# Designing a minibinder for a NADAR domain-containing protein

The target is a NADAR domain-containing protein from Burkholderiaceae.

Target sequence: MRKVDNFTLFFGADDALSNWHPCRFSYHGVDFTSVEHFMMFSKAKLFGDENAAAEILAARHPKDQKAIGRGVKGFDLATWEGKRESIVYVGCREKFAQNPGLRSLLLATAPTELVEASPYDRIWGVGLGERDPLILDKAYWRGTNLLGITLMKVRDTLSR

Starting binder: MKIIKLNLGAIFGDYFKNPSDPLYEENIKLAKILEEFGYILKVEISSPEDYDKLLDELEKEFLEILEIFKNSKNLDEFAEKIKEYFKKKREQ

Folding the sequences together gives this model.
Amino acid sequence: MRKVDNFTLFFGADDALSNWHPCRFSYHGVDFTSVEHFMMFSKAKLFGDENAAAEILAARHPKDQKAIGRGVKGFDLATWEGKRESIVYVGCREKFAQNPGLRSLLLATAPTELVEASPYDRIWGVGLGERDPLILDKAYWRGTNLLGITLMKVRDTLSR
Amino acid sequence: MKIIKLNLGAIFGDYFKNPSDPLYEENIKLAKILEEFGYILKVEISSPEDYDKLLDELEKEFLEILEIFKNSKNLDEFAEKIKEYFKKKREQ
Repeated sequence: MRKVDNFTLFFGADDALSNWHPCRFSYHGVDFTSVEHFMMFSKAKLFGDENAAAEILAARHPKDQKAIGRGVKGFDLATWEGKRESIVYVGCREKFAQNPGLRSLLLATAPTELVEASPYDRIWGVGLGERDPLILDKAYWRGTNLLGITLMKVRDTLSR
Repeated sequence: MKIIKLNLGAIFGDYFKNPSDPLYEENIKLAKILEEFGYILKVEISSPEDYDKLLDELEKEFLEILEIFKNSKNLDEFAEKIKEYFKKKREQ
């Protein structure tokens, strides 16, 4: 992650704020190795695809977890759009709550605005890469930065 | 109205930090090569919509550049081909 002006930019699996970052946390007796892992499992459960849910838990690599999640049976976009923010909030909250080093990193970003500098993800990120010359100008953002927004909510919750 | 400098290696490199992309390793190699050659595009942007259109066009151009990279015997041949590619684009 890189602090610049009133922003903290983050992107990629090597970034502690990324949903791809390797970590360990448990939720309702199930163990996860990243927030992305949790999201794909929760997606499969949301749509009742128990085979995909089991395969996601067994998959060791994030790309396999994501690929299984793309094929979740019974998928409905409107349902997913209505639930994905709360699912990611829970995953991020548990990740940072259960890992004291990561929690300290997240809290230390205050009061900056957290920005997922993804050039291709317009839902979770801003649709501009970290080295894009216009990333600090919100008028040019191509995405909603839903992950940055979610992480700021988690940061606020954990700072109490 | 903004005048900006786009480092094409940085733009494409940031685009291809996705390890789930089946072409990830090739894309990262290409981005590093473009960055080493210092390809910088100076552009004039009048609105966010103009920038959005430019970035959409750059995504299409990336596929062309990747094809040039795949069909090049070595870095010297790629450098020659990519210089001519961008020369033609500037003349359009």

All structures and outcomes here come from computed models of the complex, not from measurements.

## Mutant 1

Is binding predicted to increase, decrease or stay unchanged with binder Ile11 to Leu?

Result: Essentially unchanged. Ile11, in the first helix, rests against the target's Asp132, while leucine only grazes it. That close fit appears dispensable, and isoleucine stays.

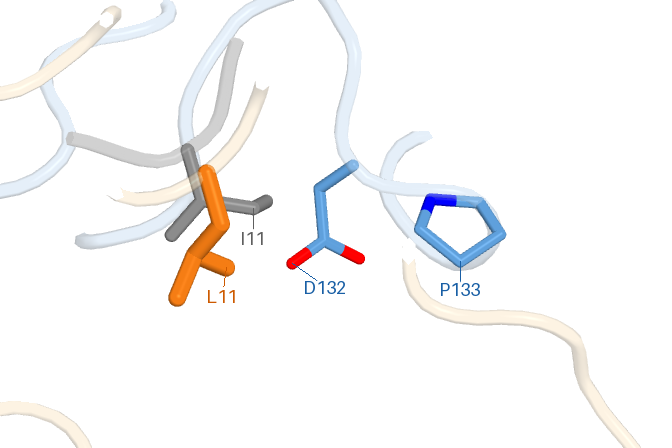
Binder Ile11 to Leu near target Asp132 and Pro133, with the old side chain gray, the new one orange and target residues blue. Throughout, dashed lines are the polar contacts of just the one model drawn; a bond that most other predictions lack is treated as absent in the text.

## Mutant 2

Is the binder improved by Ile11 to Lys?

Result: It appears not; predicted binding worsens sharply. The model finds no reliable pose, although lysine might have paired with the target's Asp132. Since leucine is tolerated, this spot may need a nonpolar side chain.

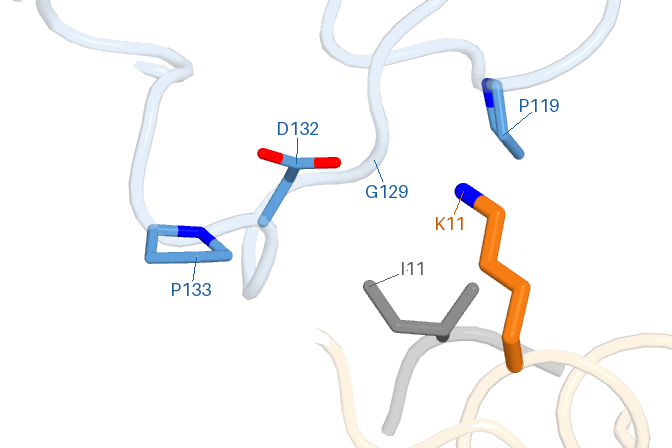
Binder Ile11 to Lys, overlaid on the earlier pose, with target Pro119, Gly129, Asp132 and Pro133.

## Mutant 3

How would binding shift if the binder took on Tyr51 to Arg?

Result: It is predicted to weaken greatly. Tyr51, in the third helix, hydrogen-bonds to the target's Asp132 and lies against that residue, Leu134 and Tyr140. The arginine mutant has no dependable placement, probably because a flexible, charged chain cannot replace a ring that both packs and hydrogen-bonds.

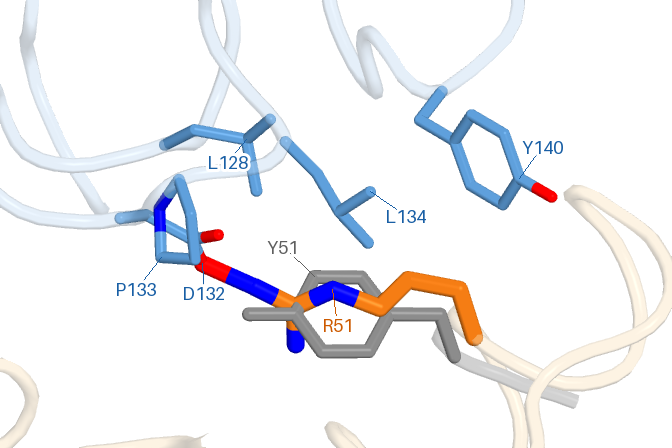
Binder Tyr51 to Arg with target Leu128, Asp132, Pro133, Leu134 and Tyr140.

## Mutant 4

With Asp14 to Tyr, does the binder still hold the target as well?

Result: No, its predicted hold is far weaker. From the first helix, Asp14 touches the target's Gly129, hydrogen-bonds to the backbone of Glu130 and Arg131, and forms a salt bridge with Arg131. Tyrosine leaves the pose uncertain, suggesting that this loop needs a compact, negative partner.

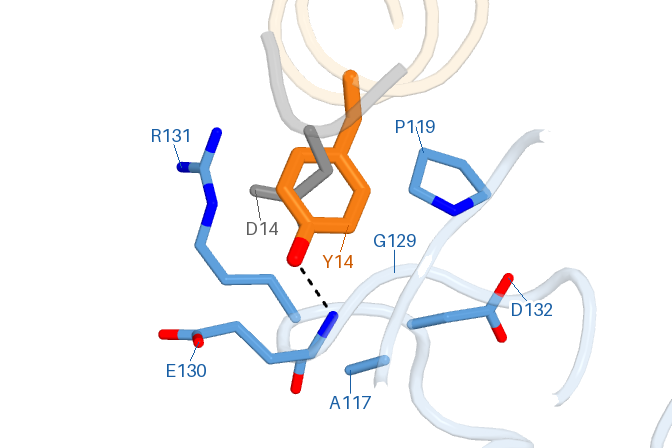
Binder Asp14 to Tyr with target Ala117, Pro119 and Gly129 through Asp132.

## Mutant 5

Is binder Tyr15 to Ala enhancing, neutral or detrimental for predicted affinity?

Result: Neutral. Tyr15 leans on the target's Pro119 and Tyr120, which alanine scarcely reaches. Binder Ala10 and Asp14 also lose some contacts with the target's Gly129 to Arg131 stretch. The ring seems nonessential, but removing it gains nothing, so it stays.

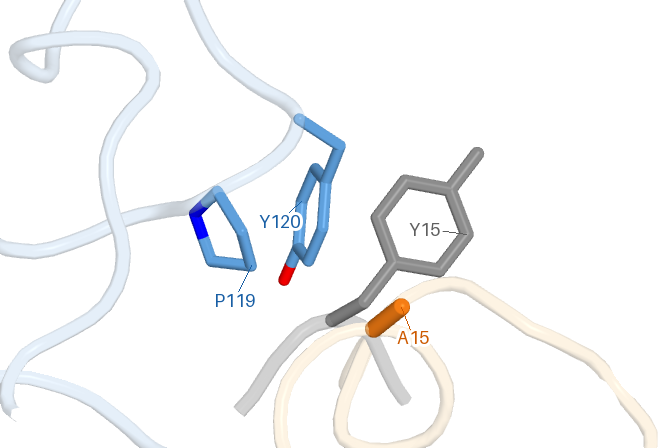
Binder Tyr15 to Ala with target Pro119 and Tyr120.

## Mutant 6

Does binder Pro48 to Phe increase predicted binding, decrease it or leave it unchanged?

Result: It is about unchanged. Pro48, early in the third helix, meets the target's Ala139 and Tyr140; phenylalanine meets Tyr140 and Arg142 instead. One contact apparently offsets the other, and proline is retained.

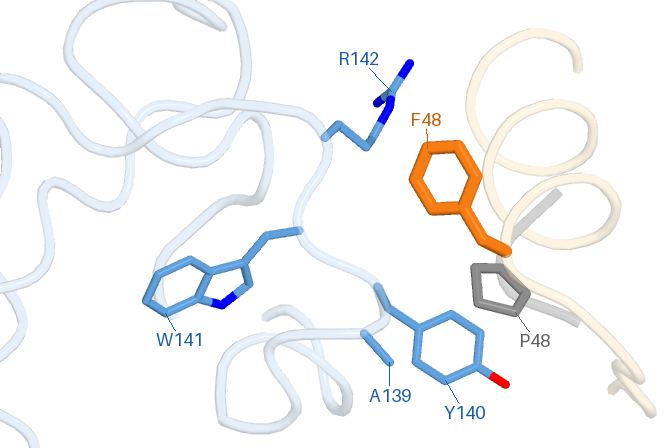
Binder Pro48 to Phe with target Ala139, Tyr140, Trp141 and Arg142.

## Mutant 7

Does Lys2 to Leu improve the binder?

Result: It appears not; modelled binding is much worse. Lys2, on the first strand, lies along the target's Leu134 and Tyr140 and forms a salt bridge with Asp137. No convincing pose emerges with leucine, which could supply nonpolar contact but lacks lysine's reach and charge.

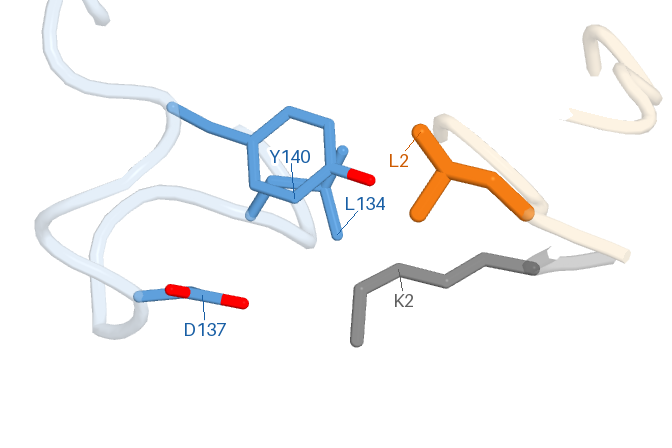
Binder Lys2 to Leu, overlaid on the earlier pose, with target Leu134, Asp137 and Tyr140.

## Mutant 8

How would binding respond to binder Lys2 to Phe, Leu55 to Gln and Asp56 to Pro?

Result: It would likely weaken severely. The model cannot settle on a pose. The edits remove the charges that pair with the target's Asp137 and Arg142 and replace a leucine resting on Arg142. Proline may also distort the third helix, but these effects cannot be separated.

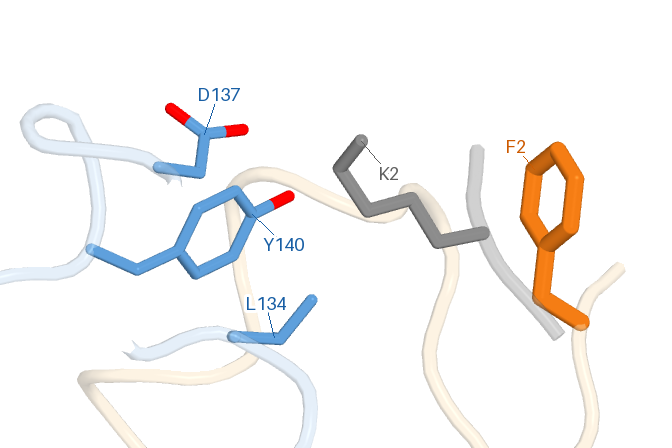
Binder Lys2 to Phe, overlaid on the earlier pose, with target Leu134, Asp137 and Tyr140.

## Mutant 9

After Ile11 to Met, Tyr15 to Asn and Glu59 to Asp, does the binder hold on as well?

Result: No, it is predicted to hold far less well. No trustworthy pose remains. Binder Ile11 and Tyr15 normally touch the target's Asp132, Pro119 and Tyr120, while Glu59 has no lasting contact. Positions 11 and 15 each tolerate another substitution, and the responsible edit is unknown.

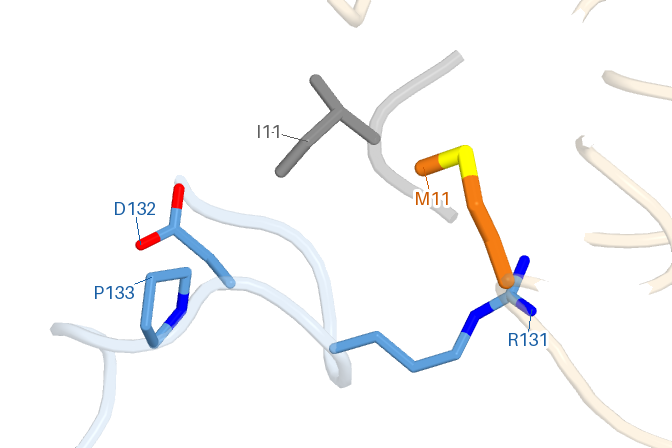
Binder Ile11 to Met, overlaid on the earlier pose, with target Arg131, Asp132 and Pro133.

## Mutant 10

Classify binder Asp50 to Glu for predicted affinity: enhancing, neutral or detrimental?

Result: Enhancing. Neither residue steadily touches the target, and binder Ile11 loses its contact with target Asp132, so contacts do not explain the gain. Glutamate's greater helix preference may steady the third helix. This becomes the best design so far.

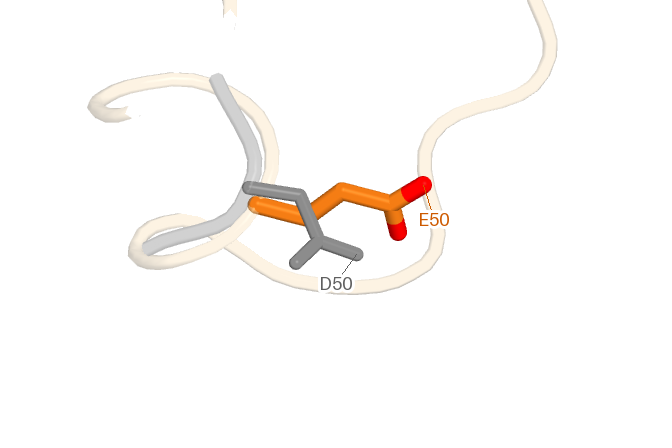
Binder Asp50 to Glu, with no target residue near enough to draw.

## Mutant 11

Is predicted binding increased, decreased or unchanged by binder Asp52 to Ser?

Result: Roughly unchanged from the best design so far. Serine trades a salt bridge with the target's Arg142 for hydrogen bonds and close contact with it, while binder Ile4 slips off target Pro133. Charge seems optional at this third-helix position. The edit is not adopted here.

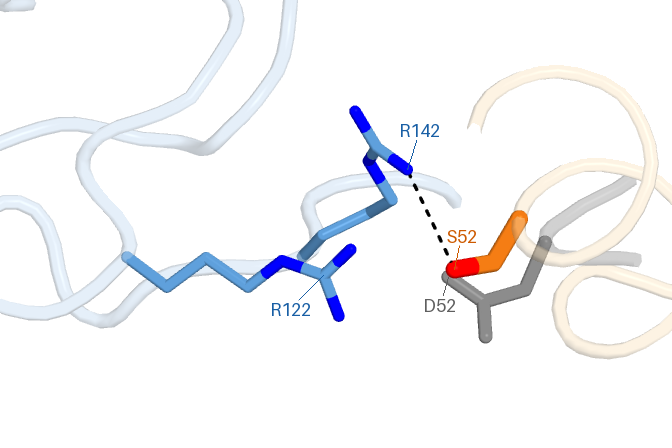
Binder Asp52 to Ser with target Arg122 and Arg142.

## Mutant 12

Is the binder improved by Leu58 to Ile?

Result: It appears not; predicted binding worsens. Neither side chain makes steady target contact. Isoleucine branches close to the backbone and may fit the third helix less comfortably, so leucine stays.

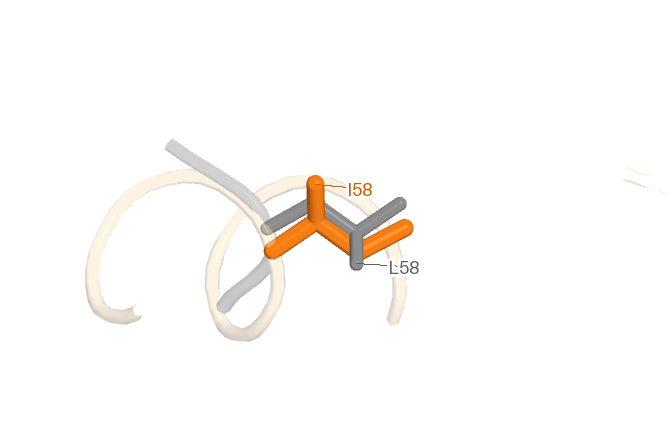
Binder Leu58 to Ile, with no target residue in drawing range.

## Mutant 13

How would binding shift with binder Lys5 to Glu, Leu23 to Asp and Asp52 to Ser?

Result: It would probably strengthen. Position 5 only brushes the target's Pro133 before and after, loop position 23 makes no steady contact, and Ser52 gives up the salt bridge to target Arg142. Binder Ile11 and Glu35 gain packing against target Asp132 and Arg131 respectively, while binder Ile4 leaves target Pro133.

Serine alone is neutral, which points to the other edits or the combination. All three enter the best design so far.

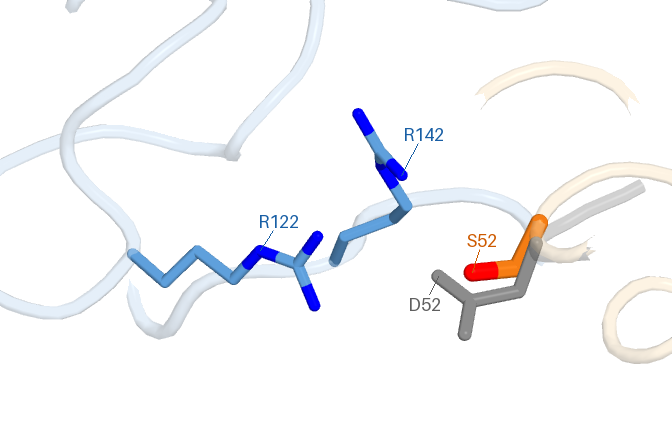
Binder Asp52 to Ser, one of three edits, with target Arg122 and Arg142.

## Mutant 14

Does the binder hold on as well with Asn18 to Ser?

Result: No, its modelled hold is weaker. Loop residue Asn18 sits against the target's Tyr120, whereas serine only skims Tyr120 and Trp20. Binder Tyr15 loses a backbone hydrogen bond to target Tyr120, and binder Pro19 leaves target Phe11. Asparagine may help seat this loop, and it stays.

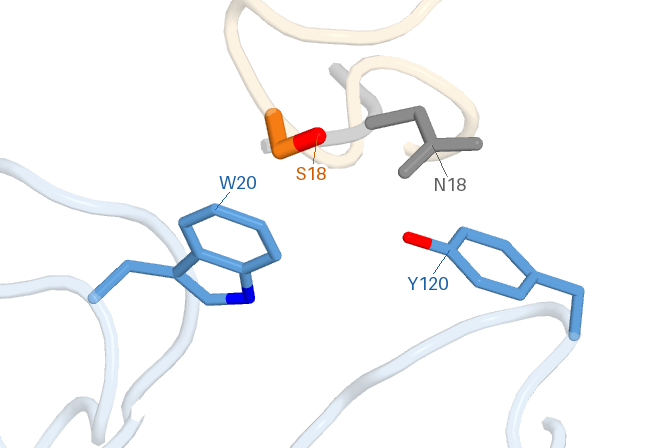
Binder Asn18 to Ser with target Trp20 and Tyr120.

## Mutant 15

For predicted affinity, is binder Gly13 to Phe enhancing, neutral or detrimental?

Result: Detrimental. Phenylalanine presses on the target's Arg131, which glycine hardly touches. However, that arginine loses its backbone hydrogen bond with binder Ala10 and its salt bridge with binder Asp14. The ring seems to displace more useful polar contacts, so glycine remains.

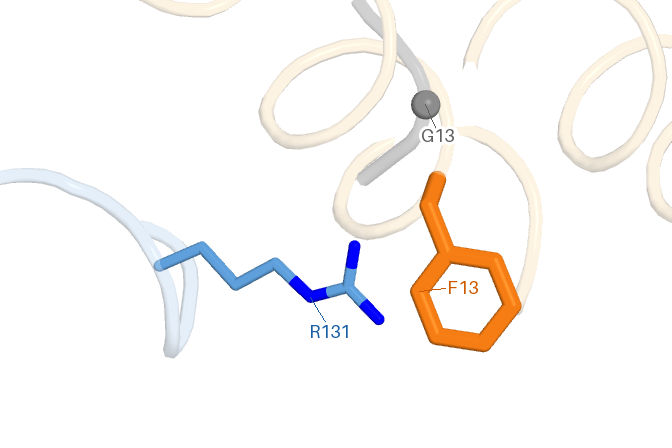
Binder Gly13 to Phe with target Arg131.

## Mutant 16

Do binder Asp14 to Ser, Ser52 to Met and Asp56 to Pro increase, decrease or preserve predicted binding?

Result: They decrease it greatly. The pose becomes unreliable. Binder Ser52 contributes little contact, but Asp14 pairs with the target's Arg131, and Asp56 with Arg122 and Arg142. Losing both charges and putting proline in a helix are plausible causes, though none is isolated.

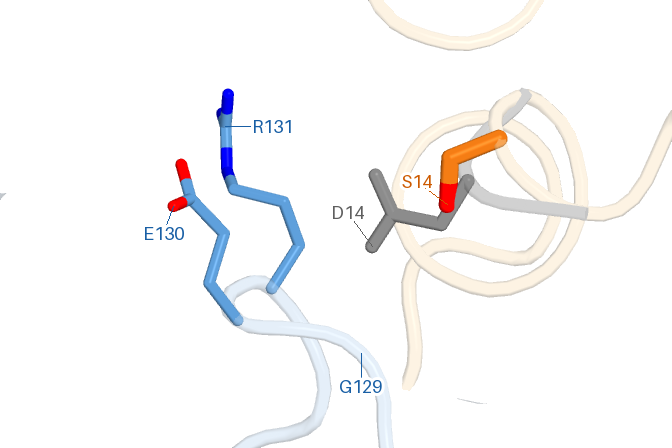
Binder Asp14 to Ser with target Gly129, Glu130 and Arg131.

## Mutant 17

Does Ser52 to Gln improve the binder?

Result: It appears not; predicted binding hardly changes. The longer glutamine hydrogen-bonds to the target's Arg142, and binder Ile4 regains target Pro133. But binder Asp56 loses its salt bridge to Arg142, and binder Pro48 leaves target Ala139. These changes seem to cancel, and serine stays.

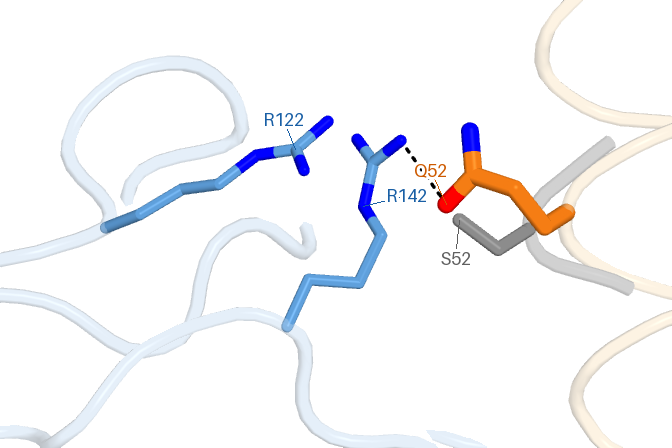
Binder Ser52 to Gln with target Arg122 and Arg142.

## Mutant 18

How would binding shift if the binder took on Phe69 to Lys?

Result: It would probably strengthen. Neither residue at this third-helix position has steady target contact, so any benefit is presumably indirect, perhaps through the binder's own fold. The edit is kept.

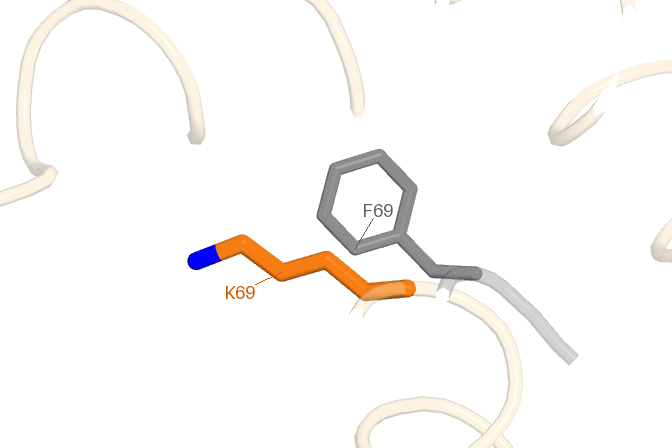
Binder Phe69 to Lys, with no target residue close enough to show.

## What this target wants from a binder

The best design overall is mutant 18, carrying Lys5 to Glu, Leu23 to Asp, Asp50 to Glu, Asp52 to Ser and Phe69 to Lys. It has a confidently modelled interface and is predicted to bind far better than the starting binder.

Final binder: MKIIELNLGAIFGDYFKNPSDPDYEENIKLAKILEEFGYILKVEISSPEEYSKLLDELEKEFLEILEIKKNSKNLDEFAEKIKEYFKKKREQ

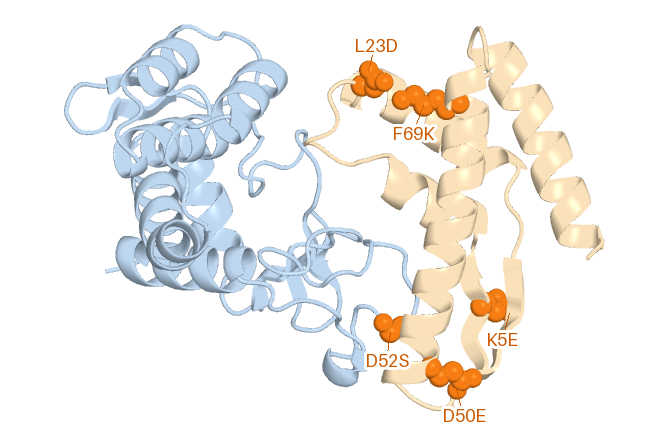
The final complex, with the target pale blue, the binder pale orange and side chains that differ from the start as orange spheres.

The predictions favor keeping three binder anchors. Lys2 supplies a long, positive side chain for the target's Asp137. Asp14 supplies a small, negative one for the target's Arg131 and neighboring backbone. Tyr51 offers a ring to the target's Leu134 and Tyr140 and a hydrogen bond to Asp132.

Around these, the models favor a nonpolar residue at binder position 11, glycine at 13, asparagine at 18 and leucine at 58. Binder Glu35 pairs with target Arg131, Asp56 with Arg122 and Arg142, and Glu59 with Arg142, although none of these acids is tested alone. Binder positions 15, 48 and 52 tolerate some variety.

The predictions argue against replacing the anchors, putting lysine at binder position 11 or crowding the target's Arg131, and both mutants with proline at binder position 56 fare poorly. The predicted gains come from edits that leave the anchors intact, mostly at positions with little or no direct target contact.